A methionine set in a proline-rich loop is the most distinctive residue of this site on CheW, a bacterial chemotaxis protein, here from an unclassified member of the Armatimonadota. Facing it is a helical minibinder of 81 residues. All structures and outcomes described here come from prediction, and none from experiment.

Target sequence: MTEVATTTDELQLVVFRLADEEFAVEVGQVQEIVEMLAITRLPRAPHFIKGIINLRGKILPVIDLRERLGLPEQCTEAQRIVITRLEDQSVGMIVDAVTEVLRIPQATIEPPPQMVSDVSGAYLRGIGRLDGRLLILMDLTKVLSTEDAEALVAQPGGSESSNNDGG

Starting binder: SGEEIRALNKFIQEPKVLGKLAKIVLDNVDVFYERKDEVFQEAKKVVEEEKGEKLSDEQFEFLKTYVKMIYIPLKRPKDDQ

Folding the sequences together gives this model.
Amino acid sequence: MTEVATTTDELQLVVFRLADEEFAVEVGQVQEIVEMLAITRLPRAPHFIKGIINLRGKILPVIDLRERLGLPEQCTEAQRIVITRLEDQSVGMIVDAVTEVLRIPQATIEPPPQMVSDVSGAYLRGIGRLDGRLLILMDLTKVLSTEDAEALVAQPGGSESSNNDGG
Amino acid sequence: SGEEIRALNKFIQEPKVLGKLAKIVLDNVDVFYERKDEVFQEAKKVVEEEKGEKLSDEQFEFLKTYVKMIYIPLKRPKDDQ
């Protein structure tokens, strides 16, 4: 039965930290990881949207993932922005550190608590076990509610009408 | 090991056990990280009582992470304040 489609038997993960917790997402959800860039605040944006960044001429919205998940604040200089795609929109997600890229067998992933697999916690995929470490696996595409995703699409990064004529 | 953890996960997913864990987390949701070690010990006691046996160190570490996964969706954004 084993198809030699090895990618279906293993997940390749980007490991990052939020507060004192290790999280992971599939590499395919990550377009790139960049150092912190200057963030321009948007006064009418929802609270979790920190603002916009200019990534090599492209304007995209940035959210604070730690704040979105209700995790305690940490002072760190290792913050990074993980760029991911929500539908047709690139979005930056601030994390406290990006530590490594690794592979785990899918068989080592334990399902999440059933109460968190409904609408309020669907973005939590389970617990990965690796070398004595436990990683909380996430689906970044589900971390925002429908309302949040709509507000995000309305940001300048989701519009070609954000003219570049002297800003 | 892996089979041991998988069996533990199935056990703690039982509604009676999961409900008790959720209550411990809810009772401490606003101070969860301040009282993290105490919450983990309460969770450990509940699972050991329901299971009728002690947890290994590996099982306890898994339970701690499991409890954190209950906490995360229960914590509300600061905007409610």

The target's loop runs through Pro111, Pro112, Pro113, Gln114 and Met115, near strand residues Phe23, Ile127 and Ile136. Mutations are always in the binder, and each candidate is built on and compared with the working design, the best so far.

The first candidate is F62Y/P73Y, both in the binder's fourth helix. Phe62 rests on target Glu110 and Ile127, and Pro73 on target Val116 and Leu124. The predictions suggest that the pair makes the binder far more potent. Tyr62 additionally reaches target Leu134, while Tyr73 lies against target Met115, Val116 and Gly121, hydrogen bonding to Asp118 and the Met115 backbone. Wider coverage at either position could explain the gain. Both mutations enter the working design.

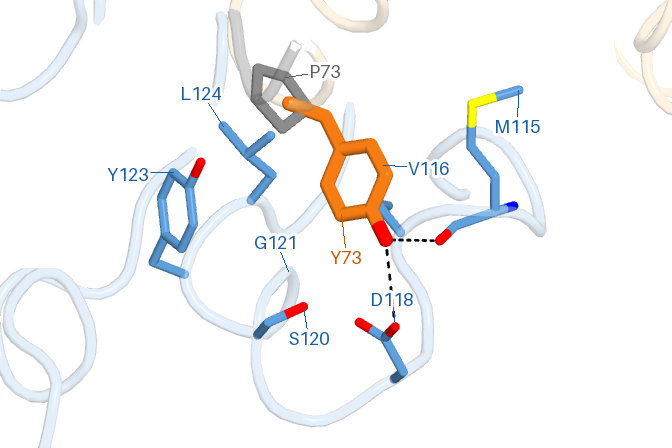
P73Y near target Met115, Val116, Asp118 and Gly121, with the old side chain gray, the new one orange and target residues blue. Only one of the repeated predictions is pictured each time, with dashes for its possible hydrogen bonds; the text counts only contacts that most of the models share.

In Y33F/R76F, Tyr33 of the third helix starts out against target Leu71 and Pro72, hydrogen bonded to Glu21, while Arg76 of the fourth touches target Tyr123. The predicted effect is probably a wash. Phe33 keeps the packing without the hydrogen bond, and Phe76 spreads over target Arg68, Leu69, Tyr123 and Val143. Either both changes matter little or they cancel. Neither is kept.

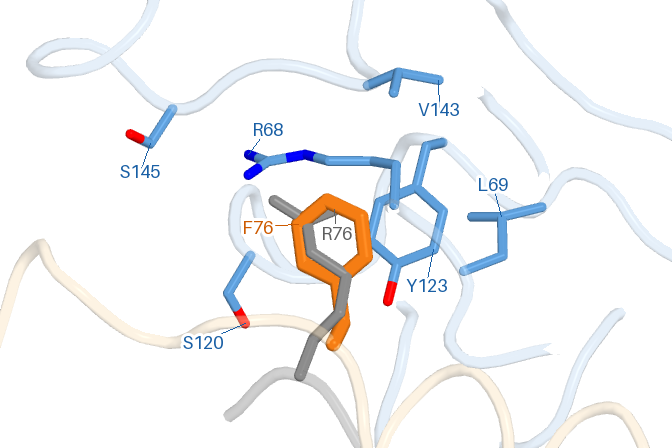
R76F near target Arg68, Leu69, Tyr123 and Val143.

Y33L alone replaces the same tyrosine, with its contacts to target Glu21, Leu71 and Pro72. There is reason to expect weaker binding. Leu33 reaches only Pro72, and a new salt bridge between binder Lys36 and target Asp20 does not compensate. Since phenylalanine also lacks the hydroxyl, the missing ring seems the likelier cause. Tyrosine stays.

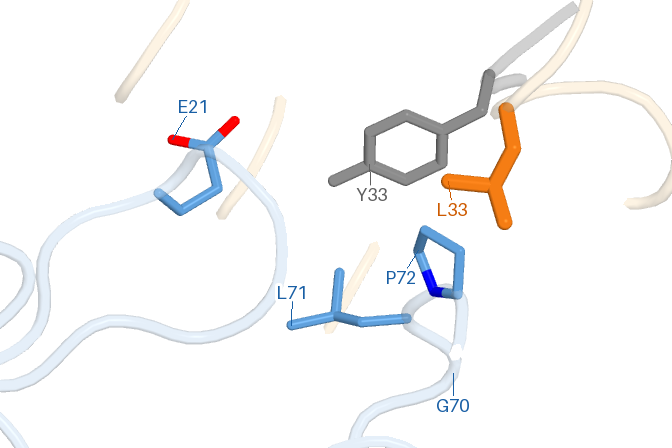
Y33L near target Glu21, Leu71 and Pro72.

L18Y/Y33L repeats that substitution and also changes Leu18, which lies in the second helix against target Gln114 and Met115. Predicted affinity worsens. Tyr18 adds contact with target Pro113 and a hydrogen bond to the Met115 backbone, but binder Gln13 and Ala22 lose packing on the loop. Leu33 again touches only Pro72 and may suffice to explain the decline. The pair is dropped.

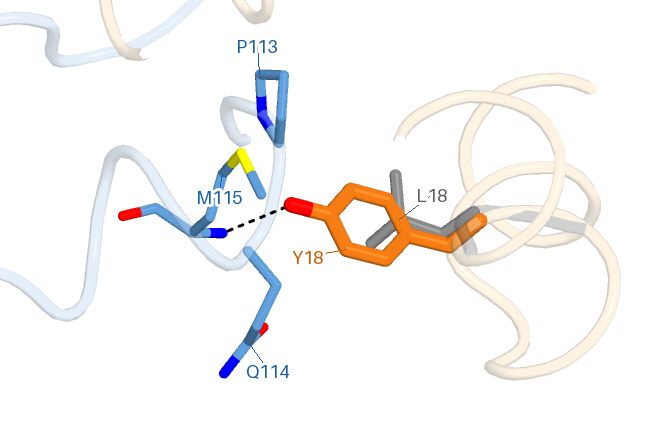
L18Y near target Pro113, Gln114 and Met115.

T65I/Y73A alters the fourth helix, where Thr65 sits on target Ile127, Leu134 and Ile136, and Tyr73 contacts target Met115, Val116, Asp118 and Gly121. With these mutations, computed affinity falls sharply. Ile65 keeps the same neighbors, whereas Ala73 touches only Val116. The lost contacts are conspicuous, but the bulkier isoleucine could equally be fitting poorly against the strands. Both are discarded.

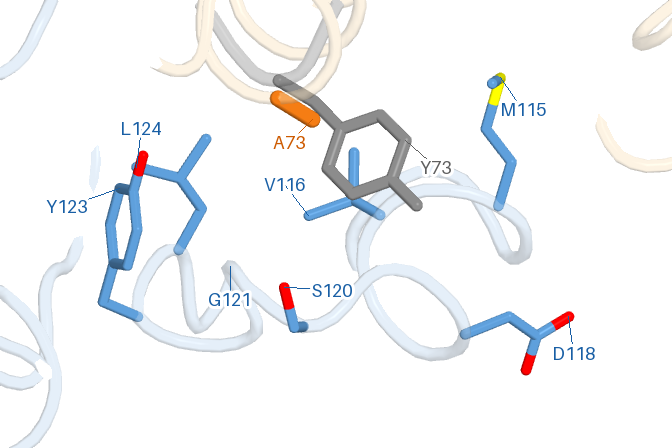
Y73A near target Met115, Val116, Asp118 and Gly121.

I12L/R76M changes Ile12, a first-helix residue without lasting target contact, and Arg76, which touches target Tyr123. The modelled complex is likely tighter. Leu12 remains out of contact, while Met76 lies along target Arg68, Leu69 and Tyr123, and binder Gln13, Ile70 and Leu74 gain packing on the loop. A flexible, uncharged chain plausibly suits a patch bordered by arginine. Yet phenylalanine covered that patch without a net gain, and Leu12 may contribute indirectly. Both are carried forward.

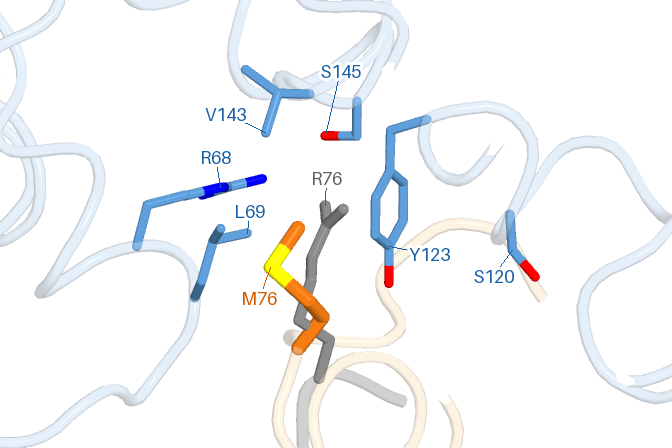
R76M near target Arg68, Leu69 and Tyr123.

P77E replaces a fourth-helix proline that has no persistent contact with the target. The mutation is predicted to make the binder more potent. Glu77 makes no steady contact either, but binder Asp80 now forms a salt bridge with target Arg68, despite coming near the like charge of Asp148. Binder Tyr73 loses its hydrogen bond to the target's Met115 backbone. Removing proline may let the helix end settle more favorably. Glu77 joins the working design.

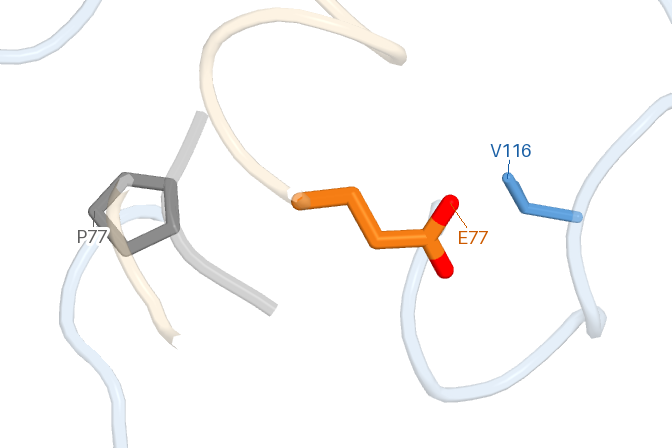
P77E with target Val116.

In Q13H/E61R, first-helix Gln13 begins with hydrogen bonds to the target backbone at Pro111, Pro112 and Gln114, while fourth-helix Glu61 only grazes target Leu134. The prediction is of no appreciable change. His13 preserves the bonds to the prolines and packs along Pro111 to Pro113, so it appears an adequate substitute. Arg61 stays peripheral, which may explain why reversing the charge is tolerated. The working design stands.

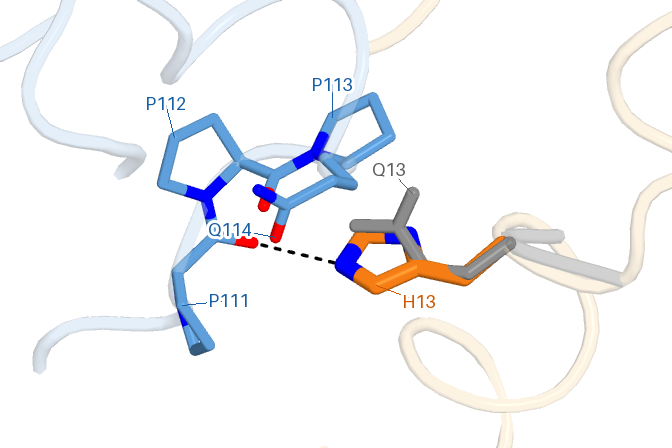
Q13H near target Pro111, Pro112, Pro113 and Gln114.

Y66W/E77R changes Tyr66, which spans target Pro113 and Ile127 from the fourth helix, and the noncontacting Glu77. Binding is expected to be neither stronger nor weaker. Trp66 trades Ile127 for target Pro112, keeping an aromatic face against proline, and Arg77 finds no steady partner. Tolerance of either charge suggests that the earlier gain at position 77 came from removing proline. Neither mutation is adopted.

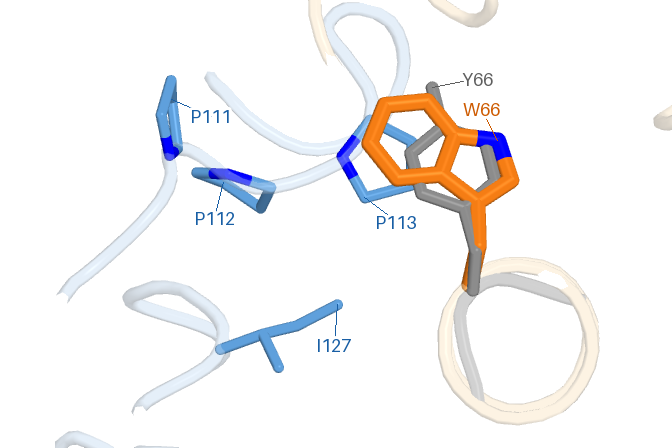
Y66W near target Pro112, Pro113 and Ile127.

R6N/I70W involves the first and fourth helices. Arg6 forms a salt bridge with target Glu110 and a hydrogen bond to the Ala107 backbone, though it lies near Arg129; Ile70 rests on target Pro113 and Met115. Modelled affinity declines. Asn6 retains only a hydrogen bond to Glu110. Trp70 extends to target Val116, while binder Gln13 loses its hydrogen bonds to Pro112 and Gln114. The missing salt bridge or crowding of the loop could be responsible, and the pair is set aside.

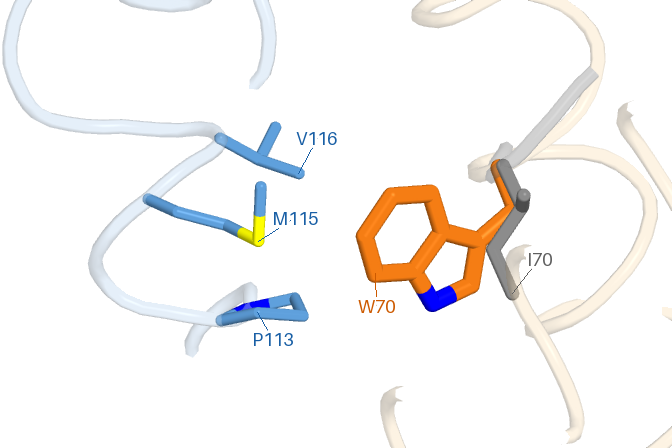
I70W near target Pro113, Met115 and Val116.

Y33S/I72P replaces Tyr33, lying on target Leu71 and Pro72, and fourth-helix Ile72, nestled among target Phe23, Leu69 and Leu124. So modified, the binder suffers a steep fall in predicted affinity. Ser33 scarcely reaches Pro72, and the binder's new proline touches only Leu69. Both mutations strip away nonpolar packing, and proline may also distort the helix, so their shares cannot be separated. Neither is retained.

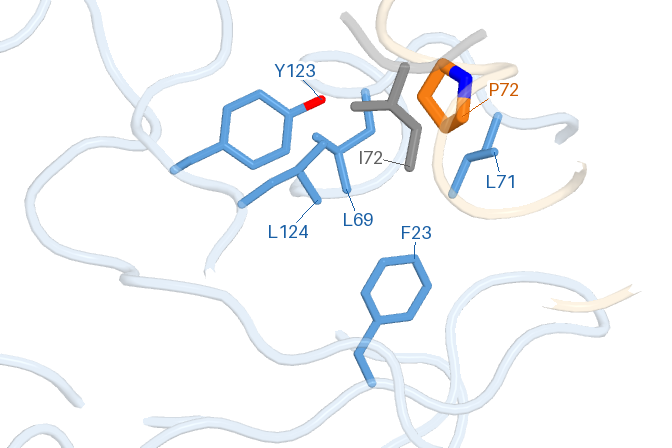
I72P near target Phe23, Leu69 and Leu124.

A22M/E61S changes second-helix Ala22, which brushes target Met115, and Glu61, at the fringe of target Leu134. The computed complex is likely about as tight as before. Met22 packs against Met115, but binder Gln13 and Leu18 lose contact with target Gln114, perhaps offsetting that addition. Ser61 remains marginal. The working design is unchanged.

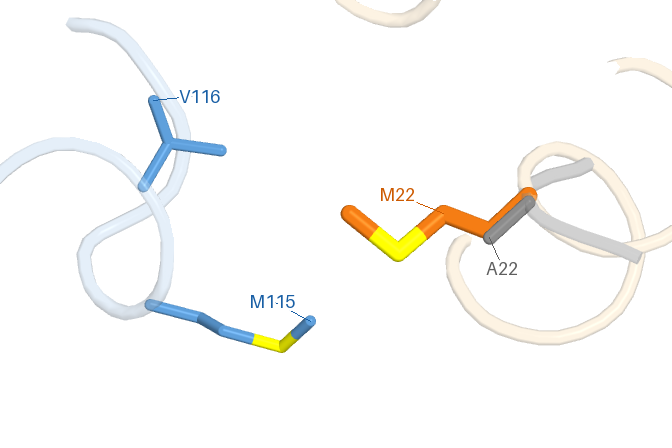
A22M near target Met115 and Val116.

L18K/Y73K replaces Leu18, on target Gln114 and Met115, and Tyr73, which by now covers target Pro113, Met115, Val116, Gly121, Tyr123 and Leu124 and hydrogen bonds to the Gly121 backbone. The binder is predicted to be about equally potent. Lys18 makes only glancing contact with Gln114. Lys73 packs on Met115 and Leu124 and hydrogen bonds to the Pro113 backbone, so its long chain may partly replace the ring. The pair is not taken up.

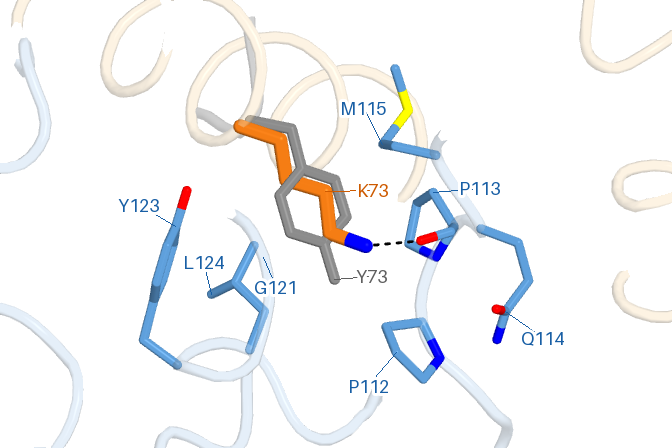
Y73K near target Pro113, Met115 and Leu124.

K75P/D80E changes Lys75, which lies against target Gly70 from the fourth helix, and Asp80, the partner of target Arg68. The prediction is of a probable severe impairment. Neither new residue holds a target contact, and binder Met76 slips off target Leu69. Proline cannot donate a helical backbone hydrogen bond and may displace this whole segment, although the longer acid could itself cost the salt bridge. Both are rejected.

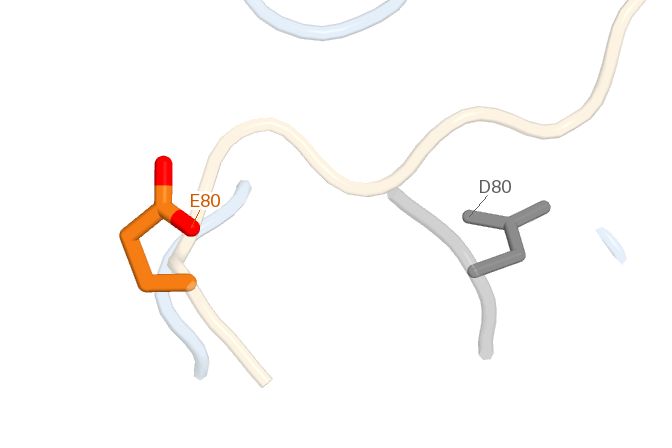
D80E, with the old binder laid onto the new pose and no target residue close enough to be drawn.

Y73P restores the starting residue, replacing the ring that stretches from target Pro113 to Leu124. There is reason to expect much the same binding. Pro73 keeps contact with target Met115 and Leu124, and binder Ile72 gains target Tyr123. Tyrosine thus seems dispensable in this setting, despite its many contacts. That points toward F62Y for the first gain and T65I for the loss with T65I/Y73A, although neither is tested alone and the binder has since changed. Tyr73 remains.

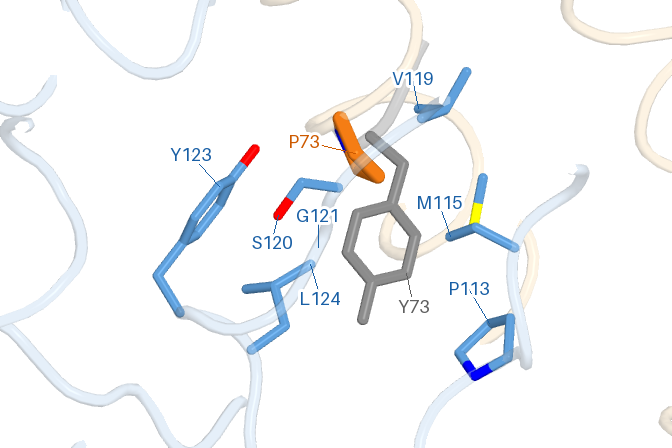
Y73P near target Pro113, Met115 and Leu124.

The best design carries I12L/F62Y/P73Y/R76M/P77E. It is predicted to bind far better than the starting binder, with a confidently modelled interface.

Final binder: SGEEIRALNKFLQEPKVLGKLAKIVLDNVDVFYERKDEVFQEAKKVVEEEKGEKLSDEQFEYLKTYVKMIYIYLKMEKDDQ

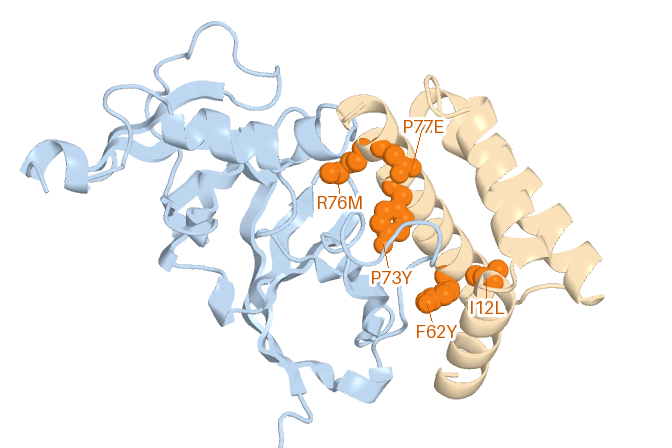
The whole final complex, with the target pale blue, the binder pale orange and the side chains that differ from the start as orange spheres.

The predictions favor a binder that lays a largely nonpolar helical face across the target's strands and proline-rich loop. Binder Met69, never varied, sits centrally against target Pro112, Pro113, Leu124 and Ile127. Around it, the favored arrangement has tyrosine at 62, the compact threonine at 65, an aromatic ring at 66 and isoleucine at 70 and 72. Position 33 prefers an aromatic ring against target Leu71 and Pro72, and methionine at 76 appears to suit target Leu69 and Tyr123.

Polar contacts border this face. Binder Arg6, Lys68 and Asp80 pair with target Glu110, Glu21 and Arg68 respectively, and glutamine or histidine at 13 can hydrogen bond to the loop backbone. Positions 18, 22, 61 and 73 appear more forgiving. The predictions argue against shrinking residue 33 and against proline at 77. On the less certain evidence of paired mutations, they also disfavor proline at 72 or 75, added bulk at 65 or 70, and loss of the salt bridges at 6 and 80.